The target is the transcription regulator TrmB N-terminal domain-containing protein.

Target sequence: MMEIKTWVIGKVDLNELKWDEFLELVFPRQPKMRECADKILNYIKDNPATMNEIIKEEGLVRGTAYDAFDVLRKFGLIYRKDKYSPLVISEQFSKALERLSKYWKNWVKEKVN

Starting minibinder sequence: SEEEAQALVEAMRELFAAMAQQPVEENGFDEEVEETMLVDAYAMGFLINLETGSEDAYDEFISAAEEEIERLKNQ

Predicted starting complex, target first:
């Protein structure tokens, strides 16, 4: 018998995932970094900017903001060429999911044959 | 369940190793290949977290994936 709480947590449909639920999966148990990440992403969605500009304009705590930056970069959600370049939204996370999907489809075809 | 979470982690470890091996064989291990493998690992960890809600399963997978990346780097 499945537990209702475990089912809800472990069975959230990716297509119905709300923004705050998405960020909670990226930043589990890290609400301050999650808040910074939300502000960073919303800022650069319209205005590519350096971390210093974002921290100044959004009033972020520098240490927390750079911790959030590191996680966002590892997940492939943001990109910058170097520390002097503006941050932009990255499609690396989306491409990683596509690679996984394509690999799995090919693997199933090989096993069925 | 914890048993189902562990089974997913093992399947994801095998899948990650298979996905990572081809780029290293074709292009060698460099900074760009390593970054791609890291993003792949974190994307797969995201899916484990989504499916299981288990911090232990997530941490185990991420640790195993990072270890595999280091092994490929040093071969």
């Amino acid at each position: 018998m499945m537990e209702i709480k475990t089912w809800v947590i472990g069975k959230v449909d990716l297509n119905e995932l709300k923004w705050d639920e998405f960020l909670e999966l990226v930043f589990p148990r890290q609400p301050k970094m999650r808040e910074c990440a939300d502000k960073i992403l919303n800022y650069i969605k319209d205005n590519p900017a350096t971390m210093n500009e974002i921290i100044k304009e959004e009033g972020l705590v520098r240490g927390t903001a750079y911790d959030a930056f590191d996680v966002l970069r590892k997940f492939g959600l943001i990109y910058r060429k170097d520390k002097y370049s503006p941050l932009v939204i990255s499609e690396q996370f989306s491409k990683a999911l596509e690679r996984l999907s394509k690999y799995w489809k090919n693997w199933v075809k090989e096993k069925v044959n | 369940s914890e048993e189902e979470a562990q089974a997913l982690v093992e399947a994801m470890r095998e899948l990650f190793a298979a996905m990572a091996q081809q780029p290293v064989e074709e292009n060698g291990f460099d900074e760009e290949v390593e970054e791609t493998m890291l993003v792949d690992a974190y994307a797969m960890g995201f899916l484990i977290n989504l499916e299981t809600g288990s911090e232990d399963a997530y941490d185990e997978f991420i640790s195993a994936a990072e270890e595999e990346i280091e092994r490929l780097k040093n071969q």

All structures and outcomes here are computed predictions rather than measurements.

Does L15V+G53A reduce the binder's affinity for the target?

Result: No, predicted affinity is about the same, so the starting design remains the baseline. Binder L15 rests against target L100 and Y103, while valine meets Y103 and W104, perhaps an even exchange. Binder loop position 53 makes no lasting contact either way.

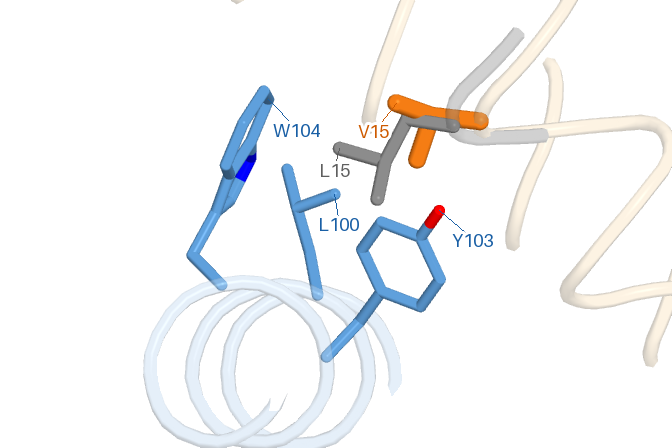
L15V beside target L100, Y103 and W104, with the old side chain gray, the new one orange and target residues blue. Only one of the repeated predictions is pictured each time, with dashes for its possible hydrogen bonds; the discussion ignores those that don't recur across predictions.

What happens to affinity when V39I+F46V is introduced?

Result: Predicted affinity falls. In the binder's second helix, V39 contacts target G76 and Q92, and F46 sits among target L14, F22, L25, V26, F75 and F93. Valine probably underfills that hydrophobic pocket, but the mutant cannot be placed reliably, and either replacement could be responsible.

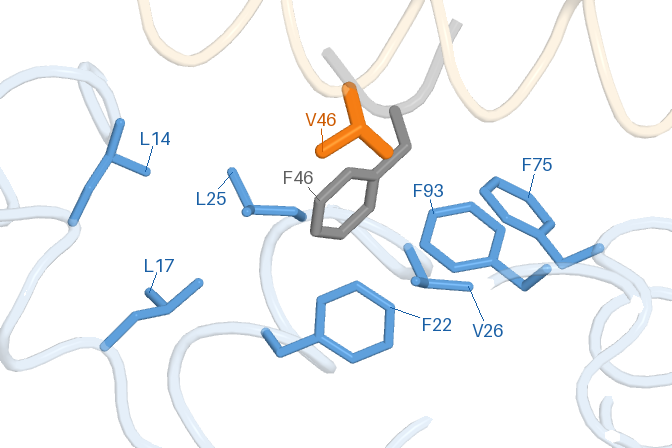
F46V among target L14, F22, L25, V26, F75 and F93.

Suppose L50A+E51L is introduced. What happens to binding?

Result: Predicted binding stays about level, and the baseline stands. Binder L50 touches target V12, L14 and L25. Alanine keeps L25 and forms a backbone-to-backbone hydrogen bond with V12, which may offset the lost packing. Replacing binder E51 costs only a glancing contact with target G10.

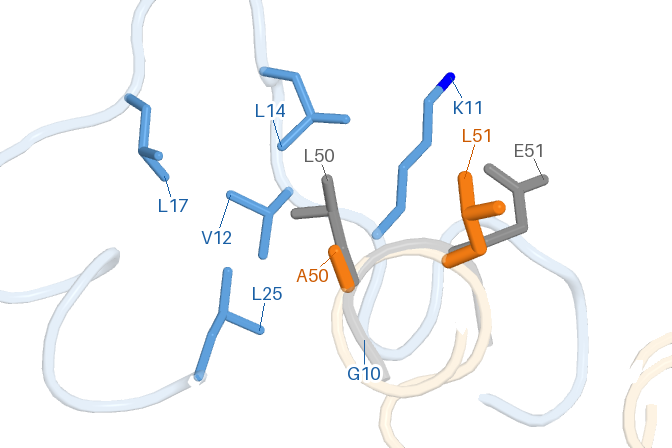
L50A+E51L near target G10, V12, L14 and L25.

Would you expect F46H+E51D to loosen the binder's hold?

Result: Yes, the modelled hold loosens, and no dependable bound arrangement emerges. Histidine is smaller and more polar than phenylalanine, so it likely suits the oily pocket less well. Shortening binder E51, beside target G10, may also contribute.

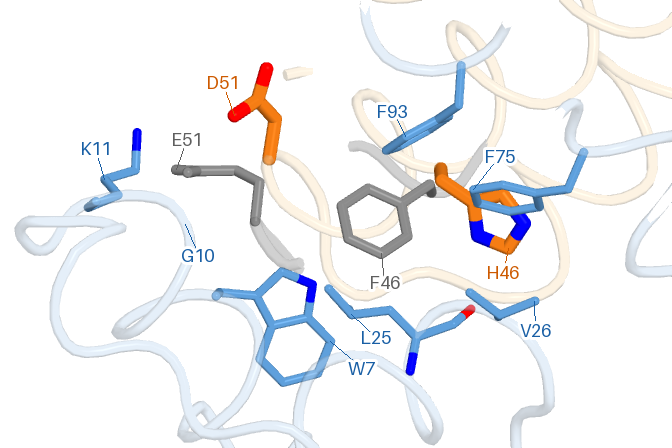
F46H+E51D near target G10, L25, V26, F75 and F93.

Does N49D reduce affinity?

Result: Yes, it reduces predicted affinity. Binder N49 lies against target L25 and hydrogen-bonds to its backbone. Aspartate's side chain is charged and cannot donate a hydrogen bond, a plausible cause, although the mutant's placement is uncertain.

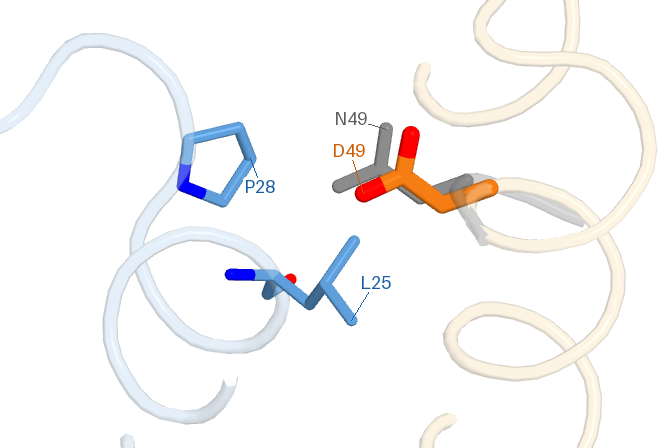
N49D beside target L25 and P28.

What happens to affinity with L8M+E55V?

Result: Predicted affinity rises, and this mutant becomes the baseline. Binder L8 has no steady partner, whereas methionine reaches target W7. In the third helix, binder V55 gives up glutamate's salt bridge to target R29 but packs against both P28 and R29. Binder Y58 also gains contact with target P28. Added nonpolar packing may explain the improvement, though neither replacement is tested alone.

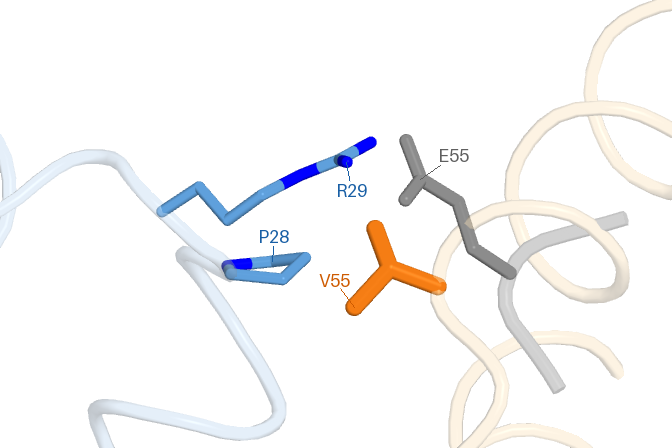
E55V beside target P28 and R29.

Suppose Y58R is introduced. What happens to binding?

Result: Predicted binding increases greatly, and Y58R joins the baseline. Tyrosine leans on target P28 and F75. Arginine keeps P28 and hydrogen-bonds to the backbone of target L25 and V26, while binder N49 loses its own bond to L25. Arginine's long reach and donor-rich tip appear well suited to carbonyls exposed at the end of a target helix.

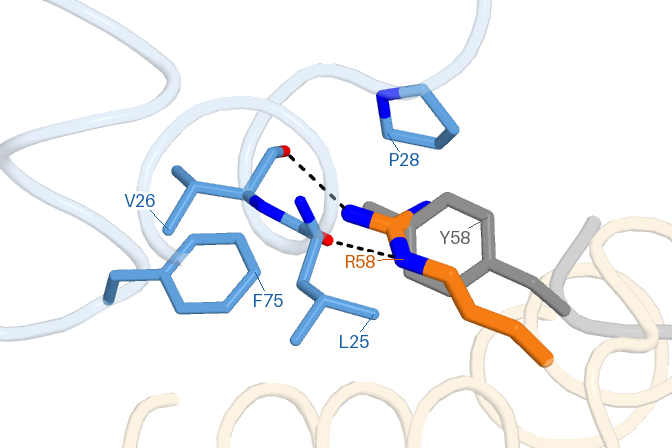
Y58R beside target L25, V26, P28 and F75.

Would you expect L38Q+L50A to loosen the hold?

Result: No, the modelled hold is essentially unchanged, and the baseline stays. Binder L38 only grazes target K74, while glutamine settles against it. At binder position 50, leucine and alanine both contact target L25, suggesting that bulk adds little here.

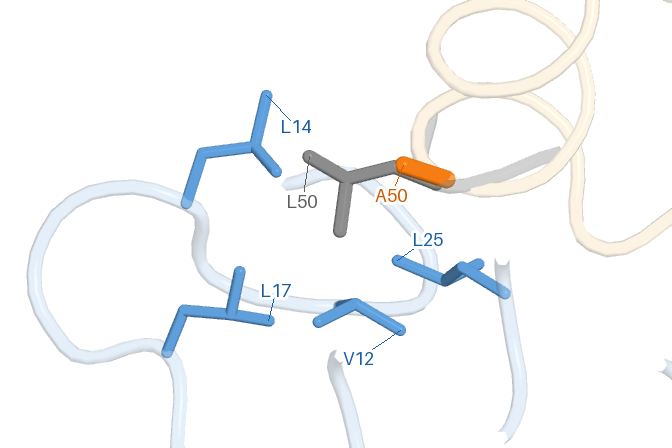
L50A near target V12, L14, L17 and L25.

Does A5Q+Q22F reduce affinity?

Result: Yes, it reduces computed affinity. Both positions lie in the binder's first helix, and neither steadily touches the target before or after replacement. The contacts do not explain this loss.

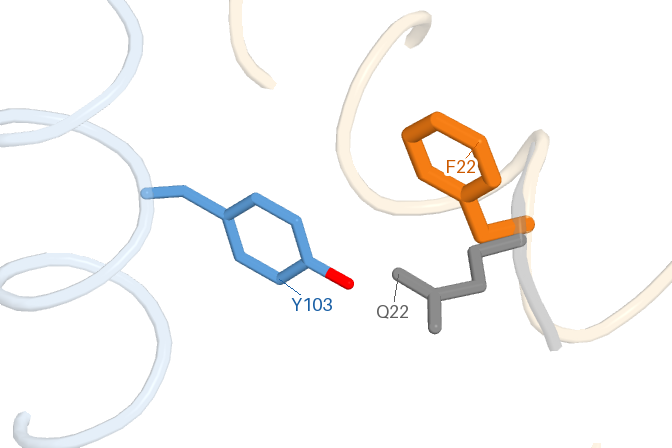
Q22F shown with target Y103.

What happens to affinity when E14L+D59H is introduced?

Result: Predicted affinity falls sharply. Binder E14 brushes target W107 and K111, and binder D59 forms a salt bridge with target R29. Neither new residue keeps a contact. The binder shifts, and its D56 also loses a bridge to R29, so lost charge pairing is a likely contributor.

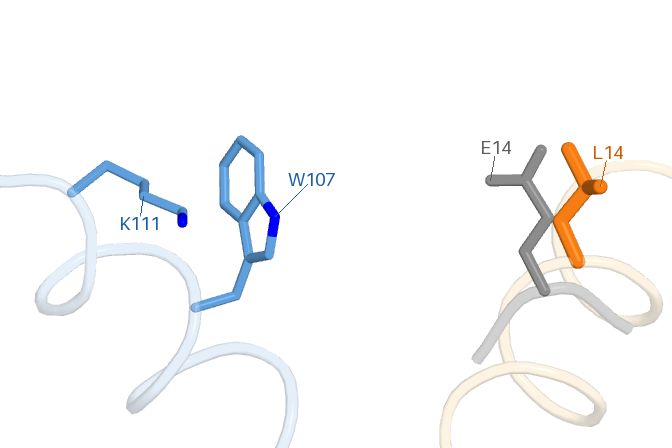
E14L near target W107 and K111.

Suppose A5L+R58L is introduced. What happens to binding?

Result: Predicted binding decreases greatly. Binder position 5 still makes no steady contact. At binder position 58, leucine cannot supply arginine's hydrogen bonds to target L25 and V26, and it scarcely reaches P28. The binder moves, with its V55 and D56 letting go of target R29. Losing arginine is the likelier cause.

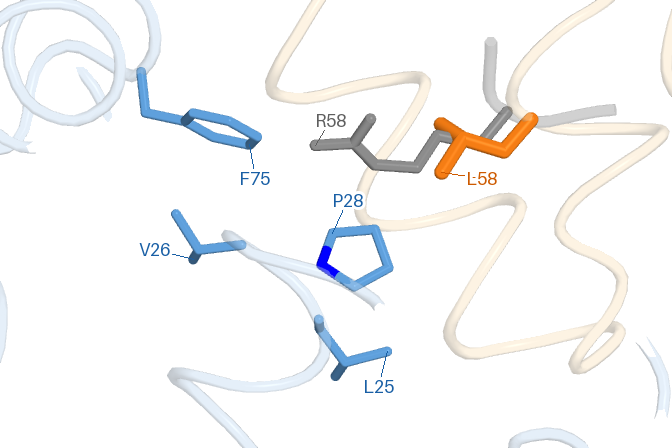
R58L beside target L25, V26, P28 and F75.

Would you expect A43V+M44W to loosen the hold?

Result: Yes, the modelled hold loosens markedly. Binder A43 touches target F93, and valine adds A96, L97 and L100. Tryptophan keeps methionine's contact with target L100, but binder M19 loses target L100 and Y103. The extra bulk may crowd the interface and ease the binder's first helix away.

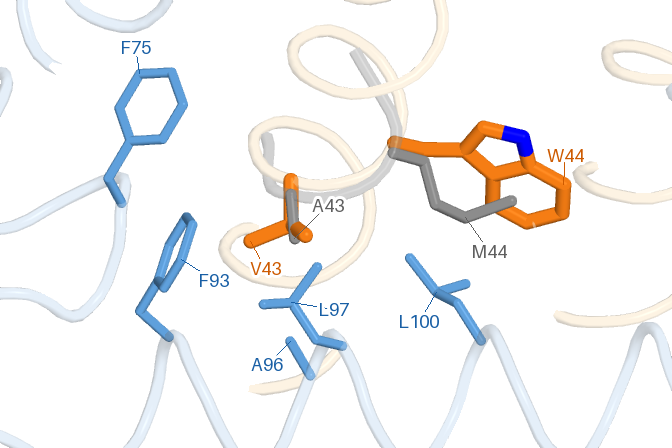
A43V+M44W against target F93, A96, L97 and L100.

Does L50M+E66Y reduce affinity?

Result: Yes, it reduces predicted affinity. Binder position 50 still meets target L25, while position 66 loses a faint contact with target K74. Binder R58 also loses its hydrogen bond to the target L25 backbone, an indirect effect that may account for the decline.

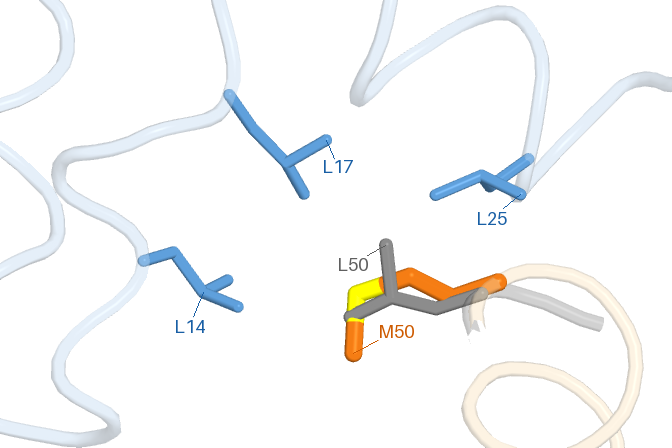
L50M near target L14, L17 and L25.

What happens to affinity with Y42D?

Result: Predicted affinity falls steeply. Binder Y42, in the second helix, lies across target K74 and F75. Short, charged aspartate probably cannot replace the ring's broad packing surface, though the mutant complex is too uncertain to show new contacts.

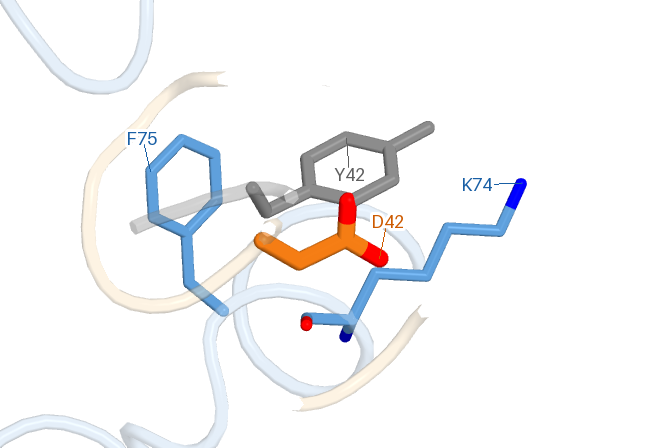
Y42D, laid onto the baseline's pose, beside target K74 and F75.

Suppose F46I is introduced. What happens to binding?

Result: Predicted binding decreases greatly. Isoleucine keeps target L25, F75 and F93 but loses L14, F22 and V26. A new contact between binder L50 and target V12 does not compensate. Together with the valine and histidine mutants, this suggests that the pocket needs a side chain both large and nonpolar.

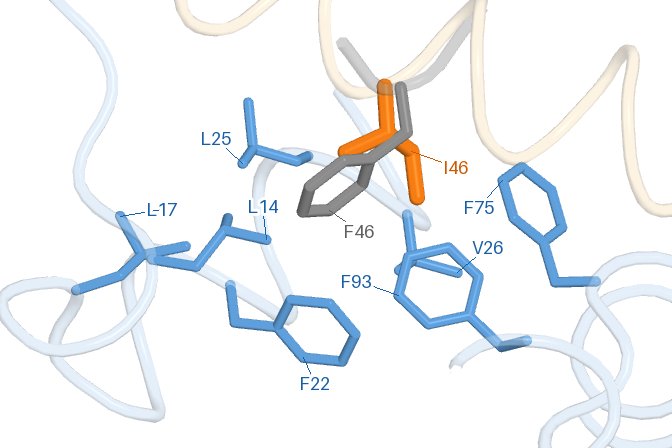
F46I among target L14, F22, L25, V26, F75 and F93.

Would you expect N49Q+R58N to loosen the hold?

Result: Yes, the modelled hold loosens severely, leaving no trustworthy placement. In the baseline, binder N49 rests on target L25, and binder R58 bonds to the backbone of target L25 and V26. Asparagine may be too short to take over those bonds, and the longer glutamine could also disturb the site.

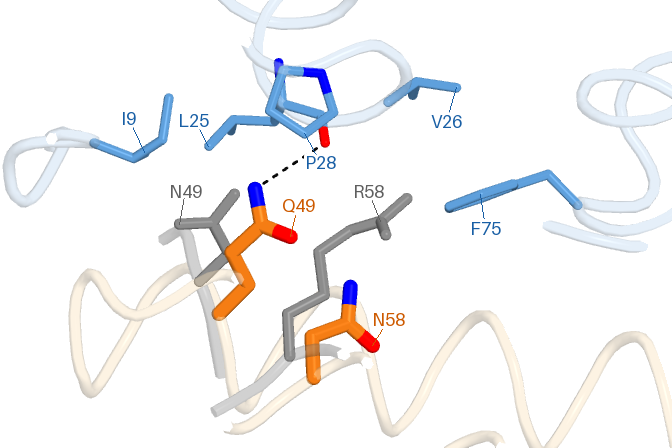
N49Q+R58N near target L25, V26, P28 and F75.

Does D40T reduce affinity?

Result: Yes, it greatly reduces predicted affinity. Binder D40 forms a salt bridge with target R99, whereas threonine touches target L100. First-helix contacts rearrange: binder A7, M8 and A11 engage target W107, W104 and Y103 respectively, while binder M19 loses target L100 and Y103. The charge pair may therefore help position the binder as well as attract it.

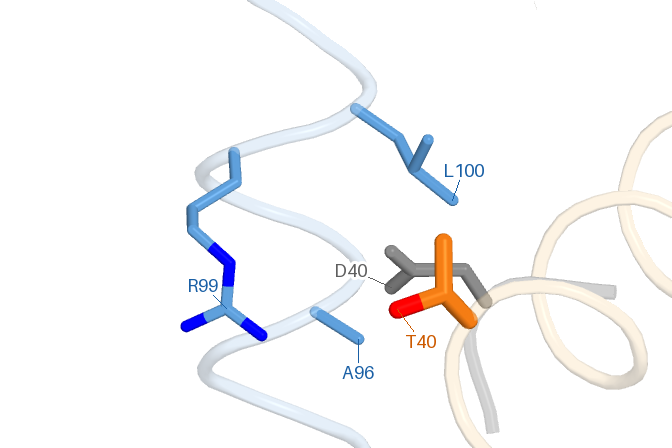
D40T beside target A96, R99 and L100.

What happens to affinity when L15I+L38Q is introduced?

Result: Predicted affinity rises, and both replacements enter the baseline. Binder L15 contacts target L100, Y103 and W104, while isoleucine meets W104 and W107. Binder Q38 firms up the contact with target K74. Binder A11 also reaches target W107, and binder E14 gains a salt bridge to target K111. L38Q makes little difference when paired with L50A, which points toward L15I without proving it responsible.

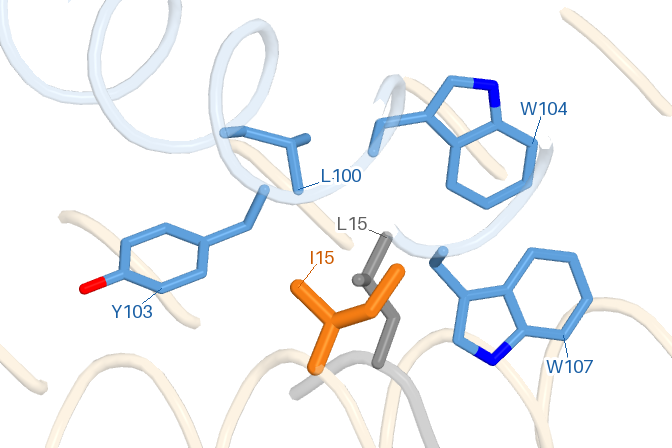
L15I beside target L100, Y103, W104 and W107.

The best design overall carries L8M+L15I+L38Q+E55V+Y58R and is predicted to bind far better than the start.

Final sequence: SEEEAQAMVEAMREIFAAMAQQPVEENGFDEEVEETMQVDAYAMGFLINLETGSVDARDEFISAAEEEIERLKNQ

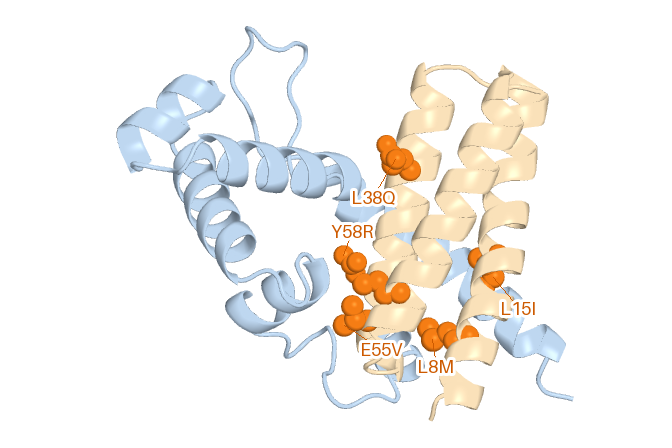
The final complex, with the target pale blue, the binder pale orange and side chains that differ from the start as orange spheres.

The predictions favor a binder whose second helix carries the core of the interface: phenylalanine at 46 to fill the hydrophobic pocket, tyrosine at 42 against target K74 and F75, and aspartate at 40 to pair with target R99. On the third helix, they favor arginine at 58 for the backbone of target L25 and V26, valine at 55 against target P28, and nearby acidic residues for target R29. On the first helix, nonpolar M8, M12, I15 and M19 cover the target surface formed by L100, Y103, W104 and W107, while binder E14 pairs with target K111. Support is firmest for binder positions 40, 42, 46 and 58, each changed alone.

The predictions disfavor smaller or more polar side chains at binder position 46, aspartate at 42 or 49, shorter side chains at 58, and removal of the acids facing target R99 or R29. Binder position 50 appears to tolerate alanine, but enlarging 43 and 44 together is best avoided, even though it adds local contacts.